# Editing a minibinder against a Pedobacter HAD-like hydrolase

The target was a haloacid dehalogenase-like hydrolase from Pedobacter, and the binder was a 91-residue minibinder.

Target sequence: MKNSSLISKIKCIIFNLEELIQITGAKEGLKELELSYLVLSDSSKANIEEVLSKAGLTSFFTAQHIFSESGSFPDAAKSFGLQFSECAIVDTHEVGMELAKKGDFWIFERRNGTDKEGFENKGGLLFNDFDELRELIDLFNAEVDLETEKP

Starting binder sequence: MSEEEEKLFDAFAKLVTDDELYRRVLHDEEAAREFFEENGLNPPETEMERYMLLIGIRVLQRLAGGDVMKGFELTKEYFSQEYLYRRYIKR

A model of the two together, with the target as the first chain:
């Protein structure tokens, strides 16, 4: 069986800030899920820090883990020496999702809720809360292990 | 569920229940193209798209933990996203 260099375990999650603060259970989940965490926003760094503080998430995102204004998912991954395929993107913005797909990032998308007649397709694996996101990532990494570490 | 959606779900049910087929489609671009075309579907355009699609399907079935209806609903939801629907279902 041919090994692929594109299949890698997820080692880091890069969150869109607006999505992060809406994930139920994020505070507990970030403690339990032993990965690196980065956050990205169009806002100023000061505003991002204020939003994180109000959400109780400051301890997970120090200054070097915050990518503001001119930041991008590829730049965030590069600044931490990560391959793009080692990173999961949590975002629902169409432009960010398209860039993540072109950059070979793994993509997760929070269900936006209650419009059962609407279909807003961004192409990510869907989750409701952090427990489900964690389970998806754990299952994903287990599947990657099965497909890349064959005897 | 439409006839085209049934075609998509039937194809992916084969991938979930046949590990050898799944691994061939996951790792071999020519096998993947053949599989999708034989099932009346458009193949993924890139290697990463193929990996995300196939591993995503497998992960959703494992998330369902043997609950057949939950697994079916998660898979249907995944392919009901307009982006995914437009890419794989021939029109």
């Amino acid at each position: 069986m041919k090994n692929s260099s594109l299949i890698s375990k997820i080692k880091c999650i890069i969150f869109n800030l607006e999505e992060l603060i809406q994930i139920t259970g994020a505070k507990e989940g970030l403690k339990e899920l032993e990965l690196s965490y980065l956050v990205l926003s169009d806002s100023s760094k000061a505003n991002i820090e204020e939003v994180l503080s109000k959400a109780g998430l400051t301890s997970f995102f120090t200054a070097q883990h915050i990518f503001s204004e001119s930041g991008s998912f590829p730049d965030a991954a590069k600044s931490f020496g990560l391959q793009f395929s080692e990173c999961a993107i949590v975002d629902t913005h169409e432009v960010g999702m398209e860039l993540a797909k072109k950059g070979d990032f793994w993509i997760f998308e929070r269900r936006n809720g209650t419009d059962k007649e609407g279909f807003e397709n961004k192409g990510g694996l869907l989750f409701n809360d952090f427990d489900e996101l964690r389970e998806l990532i754990d299952l994903f990494n287990a599947e990657v292990d099965l497909e890349t570490e064959k005897p | 569920m439409s006839e085209e959606e049934e075609k998509l779900f039937d194809a992916f049910a084969k991938l979930v229940t046949d590990d050898e087929l799944y691994r061939r489609v996951l790792h071999d671009e020519e096998a993947a193209r053949e599989f999708f075309e034989e099932n009346g579907l458009n193949p993924p355009e890139t290697e990463m798209e193929r990996y995300m699609l196939l591993i995503g399907i497998r992960v959703l079935q494992r998330l369902a933990g043997g609950d057949v209806m939950k697994g079916f609903e998660l898979t249907k939801e995944y392919f009901s996203q307009e982006y995914l629907y437009r890419r794989y279902i021939k029109r």

The structures here were all computed, and so were the outcomes: each edit was judged by how favorably a structure prediction model rated the resulting interface, with nothing measured. Whether any of these designs really binds is unknown.

The modelled site on the target joined three surfaces. One was a nonpolar patch from the loop and strand residues L6, I7, W106, I107 and L125. The second was a helical face with L136, L139 and F140 beside the acidic E143 and E147. The third was a loop at N121 to G124. The binder's helix 4 crossed the middle, with M48, Y51, M52, V59 and L63 facing the target. Its helix 2 brought Y22, R23, L26 and H27 towards E143 and E147, while E77, Y78 and L84, further along the chain, lay near R111, L125 and G123. Each mutant below was compared with the parent, meaning the best design up to that point.

1. The first mutant carried M52->L/Y78->Q/L84->Q. It was predicted to bind about as well as the parent, which was kept. On helix 4, L52 held the old contacts of M52 with the target's W106, I107 and L125, and added G124. Q78 exchanged tyrosine's contact with L125 for a hydrogen bond to the backbone of L126, and Q84 moved from G123 to N121. One nonpolar side chain replacing another at 52 probably changed little, though the three edits were not separated.

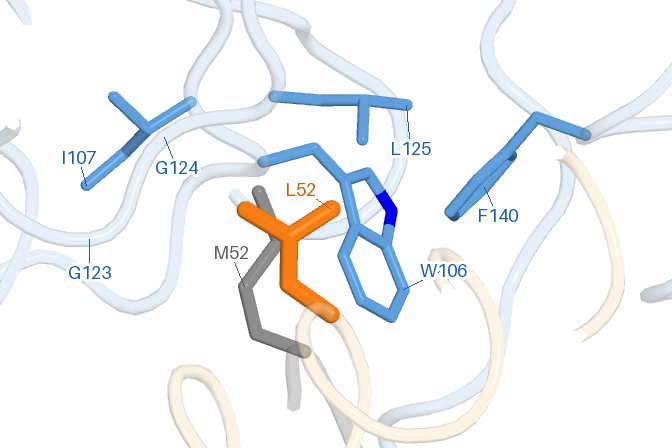
Close-up of M52->L, with the old side chain in gray, the new one in orange and target residues including W106, I107 and L125 in blue. These views use one predicted model apiece and draw its polar contacts as dashes; the text follows the consensus of the predictions, so the two can differ.

2. The next mutant combined L26->V/V59->Y/Y85->R. It was predicted to diminish binding, so the parent stayed. V26, on helix 2, lost the contact that L26 had made with the target's E147. On helix 4, Y59 kept L136 and L139 and gained a hydrogen bond to E135, but gave up F140. R85, like Y85, had no steady contact. The binder also shifted on the target, perhaps because the bulkier tyrosine did not fit where valine had been.

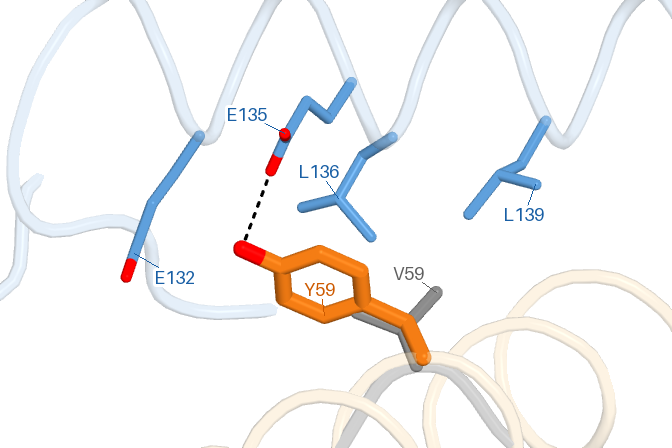
Close-up of V59->Y, with the old binder laid onto the new pose and the target's E132, E135, L136 and L139 drawn.

3. This mutant paired L26->P with L60->K. Its predicted binding was worse, and the parent was retained. P26 no longer reached the target's E147. On helix 4, L60 had rested on L125, whereas K60 only grazed L136. The pose moved, and the hydrogen bond from H27 to E147 disappeared. Proline tends to disturb helices and lysine is charged where leucine had met a nonpolar residue; either could have contributed.

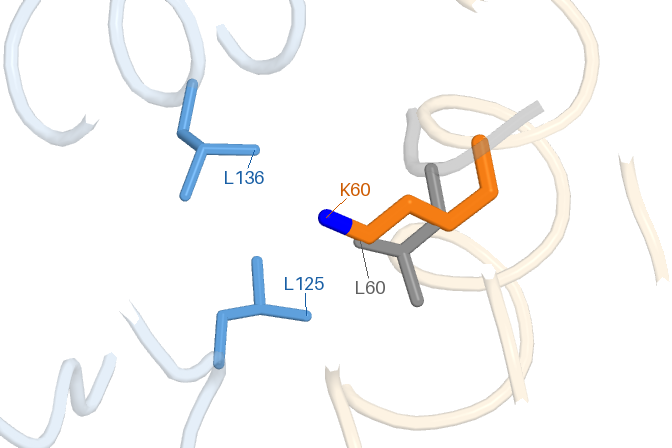
Close-up of L60->K, with the target's L125 and L136 drawn.

4. Here the edits were L26->N/M48->H/Y83->Q. The model expected weaker binding than the parent's, and the parent was unchanged. M48 had covered the target's L6, D104 and W106 from helix 4, but H48 kept only D104. N26 had just a loose touch on I7 and E147, and Q83 exchanged K101 for a slight contact with N121. The more polar side chains at 26 and 48 probably suited the nonpolar part of the site less well.

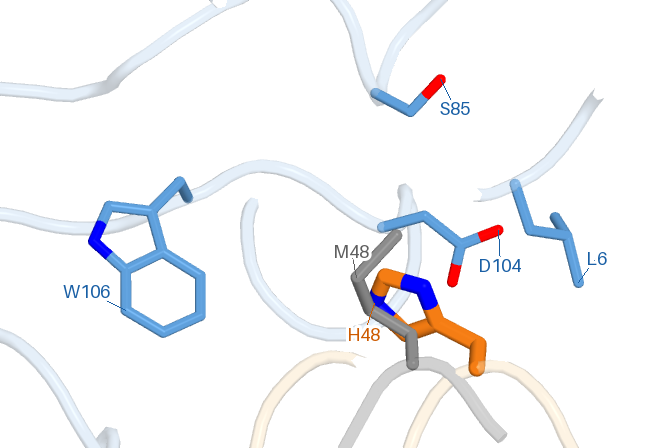
Close-up of M48->H, with the target's L6, S85, D104 and W106 drawn.

5. Two helix 4 positions changed together in V59->Q/L63->E. This mutant was predicted to diminish binding greatly, and the parent stayed. In the parent, V59 lay against the target's L136, L139 and F140, and L63 against E135 and L139. The model gave no trustworthy placement for the mutant, so its new contacts cannot be read. A likely problem was putting polar and negatively charged groups against a surface that is nonpolar and partly acidic.

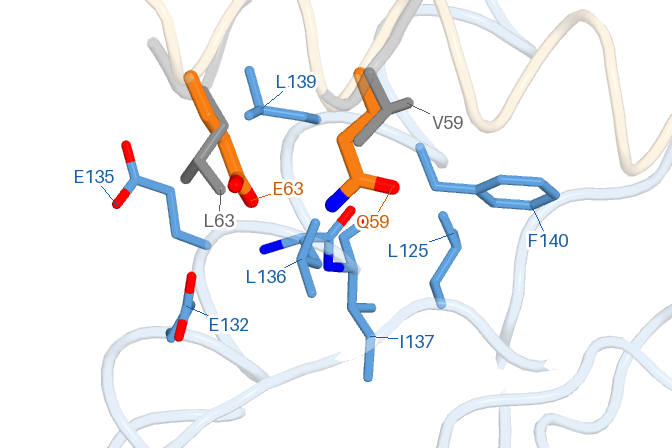
Close-up of V59->Q/L63->E laid onto the earlier design's pose, with target residues including E135, L136, L139 and F140 drawn.

6. The edits in this mutant were H27->Y/E77->P/Y83->G. It was predicted to boost binding and became the new parent. On helix 2, Y27 kept the hydrogen bond to the target's E147 and also covered I7, which H27 had not. P77 lost the salt bridge that E77 had formed with R111, and G83 gave up the contact with K101. Tyrosine's larger aromatic surface may have helped beside I7, but the gain belongs to the set of three.

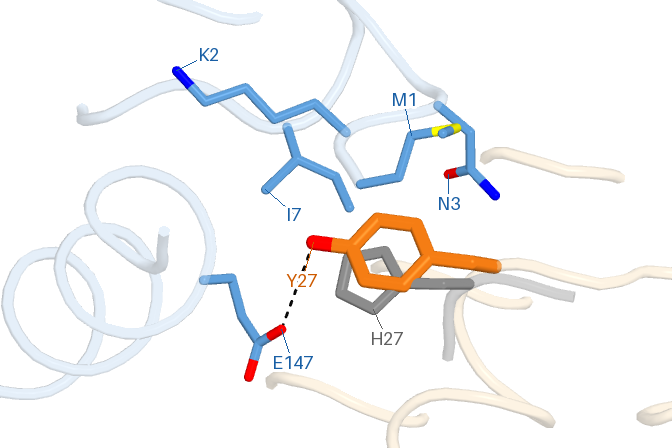
Close-up of H27->Y, with target residues including K2, N3, I7 and E147 drawn.

7. Next came R23->L/R62->E/L63->A. Predicted binding fell sharply, and the parent was kept. R23 on helix 2 had formed a salt bridge with the target's E147, and R62 on helix 4 had formed one with E143. L63 had sat against E135 and L139. The mutant had no dependable pose, so the contacts of the new residues are unknown. Removing one positive charge and reversing another beside acidic residues is a plausible cause.

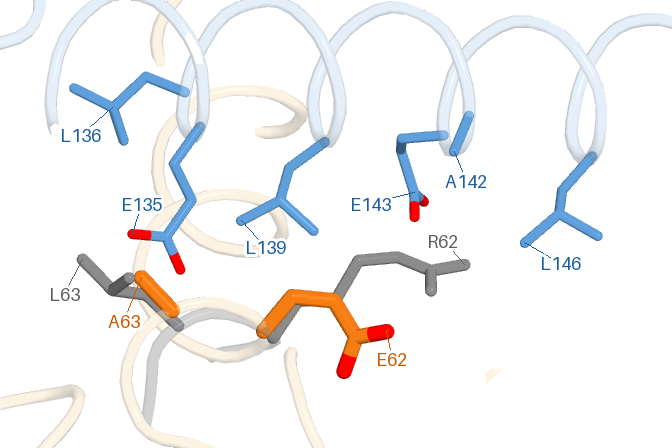
Close-up of R62->E/L63->A, with target residues including E135, L139 and E143 drawn.

8. Both edits in Y22->L/L26->P fell on helix 2. The mutant was predicted to bind far less well, leaving the parent in place. Y22 had made only light contact with the target's E143 and E147, while L26 had lain against I7 and E147. Once more the model could not place the mutant reliably. Proline within a helix is a reasonable suspect, but the contacts cannot show which edit mattered more.

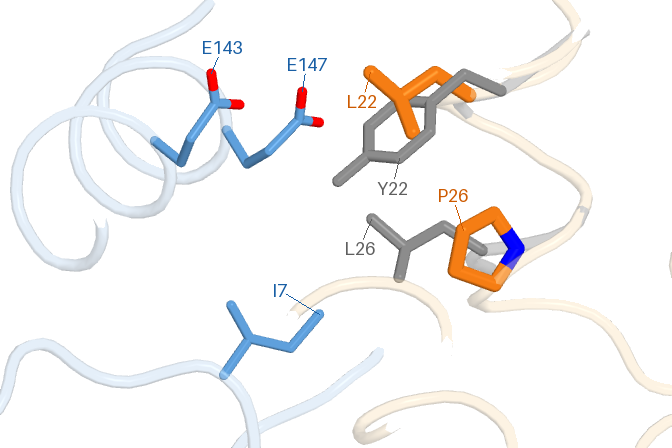
Close-up of Y22->L/L26->P laid onto the earlier design's pose, with the target's I7, E143 and E147 drawn.

9. This mutant carried E47->D/P77->E, the second edit restoring the starting residue. It was predicted to improve binding and became the new parent. D47, on helix 4, no longer kept E47's contact with the target's L6. At 77, the backbone of E77 formed a hydrogen bond to R111; the original salt bridge did not return. Nearby, Y78 gained a backbone-to-backbone hydrogen bond with L126 and another hydrogen bond to E132. Removing proline may have let this stretch align better, although the two edits were not tested apart.

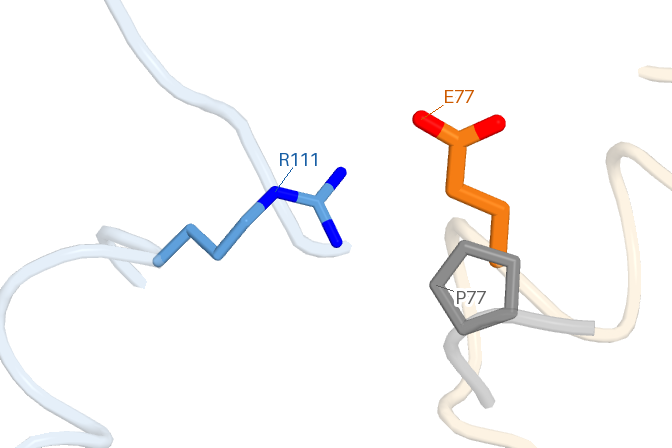
Close-up of P77->E, with the old binder laid onto the new pose and the target's R111 drawn.

10. On helix 4, the edits were M48->N/Y51->A. The predicted loss of binding was large, and the parent stood. M48 had touched the target's L6, D104, F105 and W106, but N48 kept only D104. A51 still met L6 and W106 but lost I7. Both edits cut the nonpolar surface offered to this patch, which probably explains much of the drop.

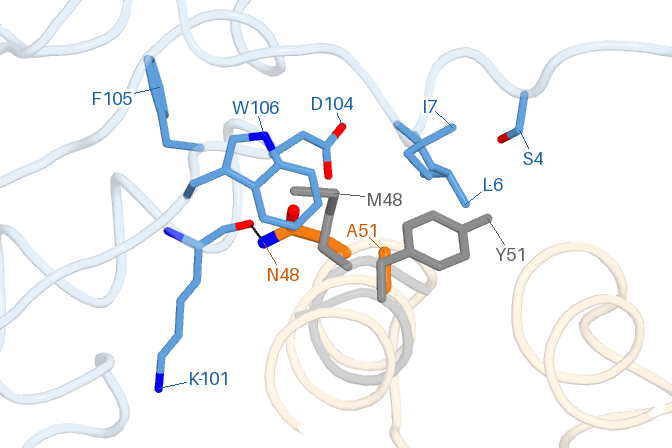
Close-up of M48->N/Y51->A, with target residues including L6, I7, D104, F105 and W106 drawn.

11. This mutant joined R23->E/V59->A/Y78->W. It was predicted to diminish binding severely, and the parent was kept. E23 placed a negative charge near the target's E147, although it paired with K150. A59 made only faint contact with L139 and F140. W78 lay on L125 and bonded to the backbone of G123, but lost the links to L126 and E132. The pose shifted too. Like charges at 23 probably hurt, but three changes share the result.

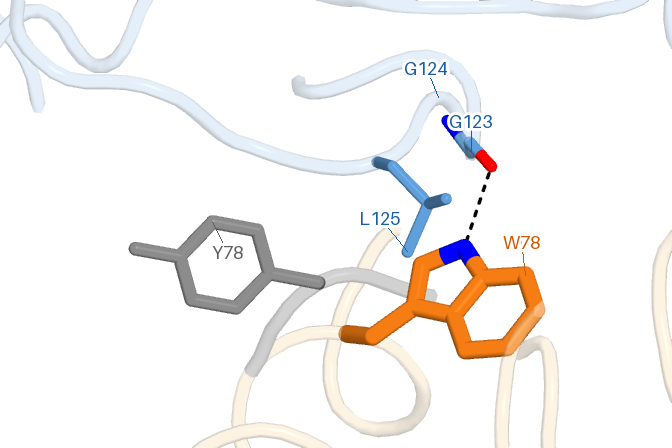
Close-up of Y78->W, with the old binder laid onto the new pose and the target's G123, G124 and L125 drawn.

12. Helix 4 took all three edits in M48->I/Y51->R/R62->E. Binding was predicted to be much weaker, so the parent remained. I48 kept the target's D104 and W106 but not L6 or F105. R51 reached I7 and the backbone of L6 but lost W106. E62 lost the salt bridge with E143 and scarcely met L139. Negative charge facing negative charge at 62 was a likely penalty.

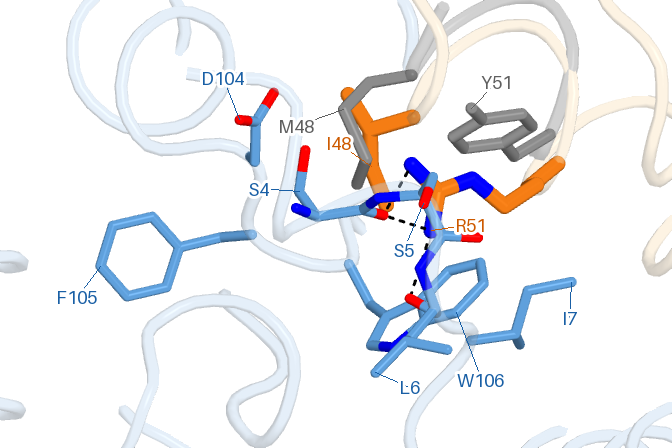
Close-up of M48->I/Y51->R, with target residues including L6, I7, D104, F105 and W106 drawn.

13. The pair here was L26->I/Y51->Q. The model predicted a large loss of binding, and the parent was unchanged. I26 moved from the target's I7 and E147 to L6. Q51 kept L6 and I7 and added hydrogen bonds to the backbone of S5 and I7, yet lost W106. The pose shifted and Y27 left I7. The new hydrogen bonds apparently did not make up for losing the tyrosine's aromatic ring.

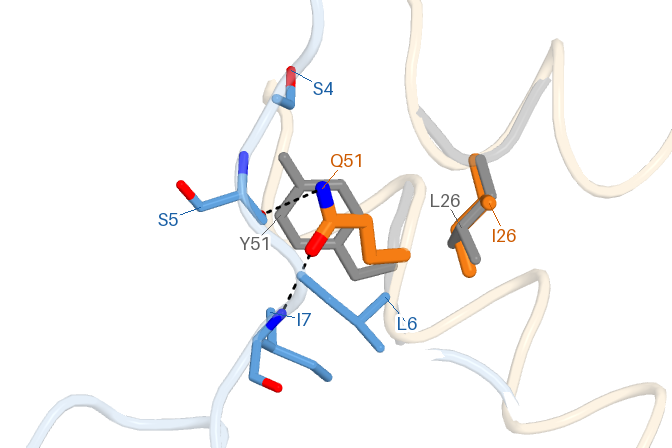
Close-up of L26->I/Y51->Q, with the old binder laid onto the new pose and the target's S4, S5, L6 and I7 drawn.

14. This mutant held V59->L/F79->L. It was predicted to bind far worse, and the parent was retained. L59 kept the contacts of V59 with the target's L139 and F140. F79, on helix 5, had covered G123, G124 and L125, whereas L79 had no steady contact. The pose also moved, and L26 came away from I7 and E147. The smaller, non-aromatic side chain at 79 is one possible reason, but the edit at 59 cannot be cleared.

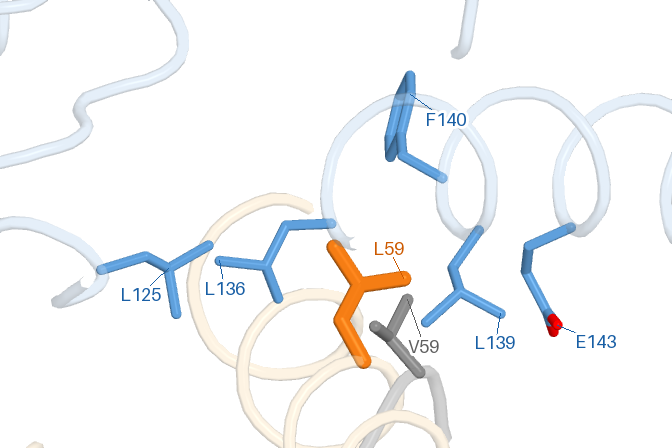
Close-up of V59->L, with target residues including L136, L139 and F140 drawn.

15. Two charge changes made up Y22->R/R62->I. Predicted binding declined, and the parent stayed. R22 formed a salt bridge with the target's E147 but also sat near the positive K150. I62 still lay against L139 and E143, without the salt bridge that R62 had made with E143. That missing charge pair may have outweighed the kept packing, though the contacts do not settle it: R58 gained a salt bridge with E143.

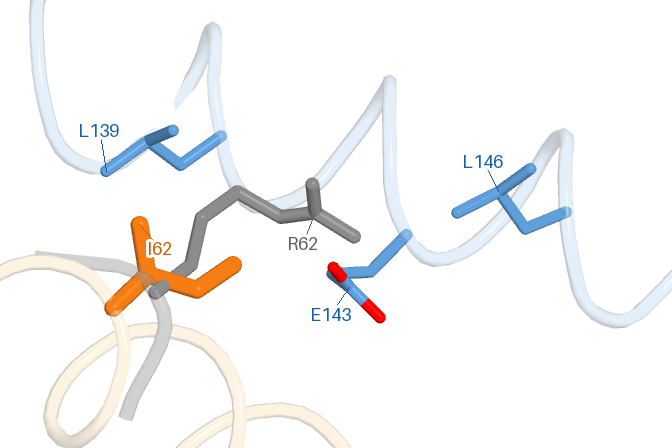
Close-up of R62->I, with the target's L139, E143 and L146 drawn.

16. The edits here were Y51->Q/L60->M/L63->R. The mutant was predicted to diminish binding by a wide margin, leaving the parent in place. Q51 again bonded to the backbone of the target's S5 and I7 while losing W106. M60 had only a weak hold on L125 and L136. R63 gained a salt bridge with E132 and kept L139. The pose shifted, and L26 and Y27 both left I7. Loss of the aromatic ring at 51 was again a probable factor.

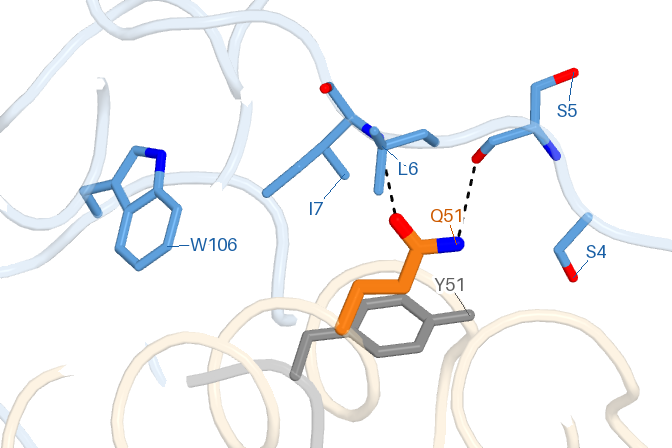
Close-up of Y51->Q, with target residues including S5, L6, I7 and W106 drawn.

The best design overall was therefore the mutant from paragraph 9, predicted to bind far better than the starting design. It differs from the start by H27->Y/E47->D/Y83->G, with E77 back in place.

Final binder sequence: MSEEEEKLFDAFAKLVTDDELYRRVLYDEEAAREFFEENGLNPPETDMERYMLLIGIRVLQRLAGGDVMKGFELTKEYFSQEGLYRRYIKR

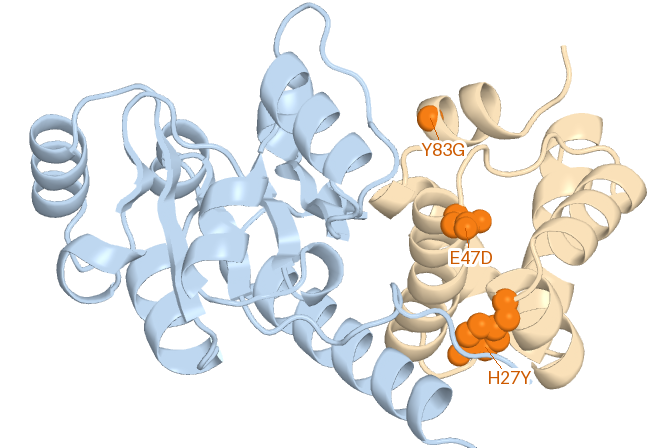
The whole final complex, with the target in pale blue, the binder in pale orange and the side chains that differ from the start as orange spheres.

What does this target want from a binder? Every mutant carried at least two edits, so these lessons describe what the predictions favor, not proven effects of single residues. Against the target's L6, I7 and W106, they favor a large aromatic at 51 and a long, flexible nonpolar side chain at 48. Alanine, arginine and glutamine at 51, and histidine, asparagine and isoleucine at 48, all appeared in weaker mutants. Y27 beside I7 came in with an improved set. Against L139 and F140, V59 and L63 were best left alone; even leucine at 59, which kept its contacts, came in a much weaker mutant. Near E143 and E147, the predictions favor positive charge at 62 and 23, and glutamate at either is best avoided. L26 is worth keeping, since valine, proline, asparagine and isoleucine all came with losses. By the loop at G123 and G124, F79 looks valuable, though its one replacement was tested alongside another edit. Position 52 seems more forgiving, as leucine there came with little change. Above all, a new hydrogen bond or salt bridge did not reliably repay lost nonpolar contact or a shifted pose.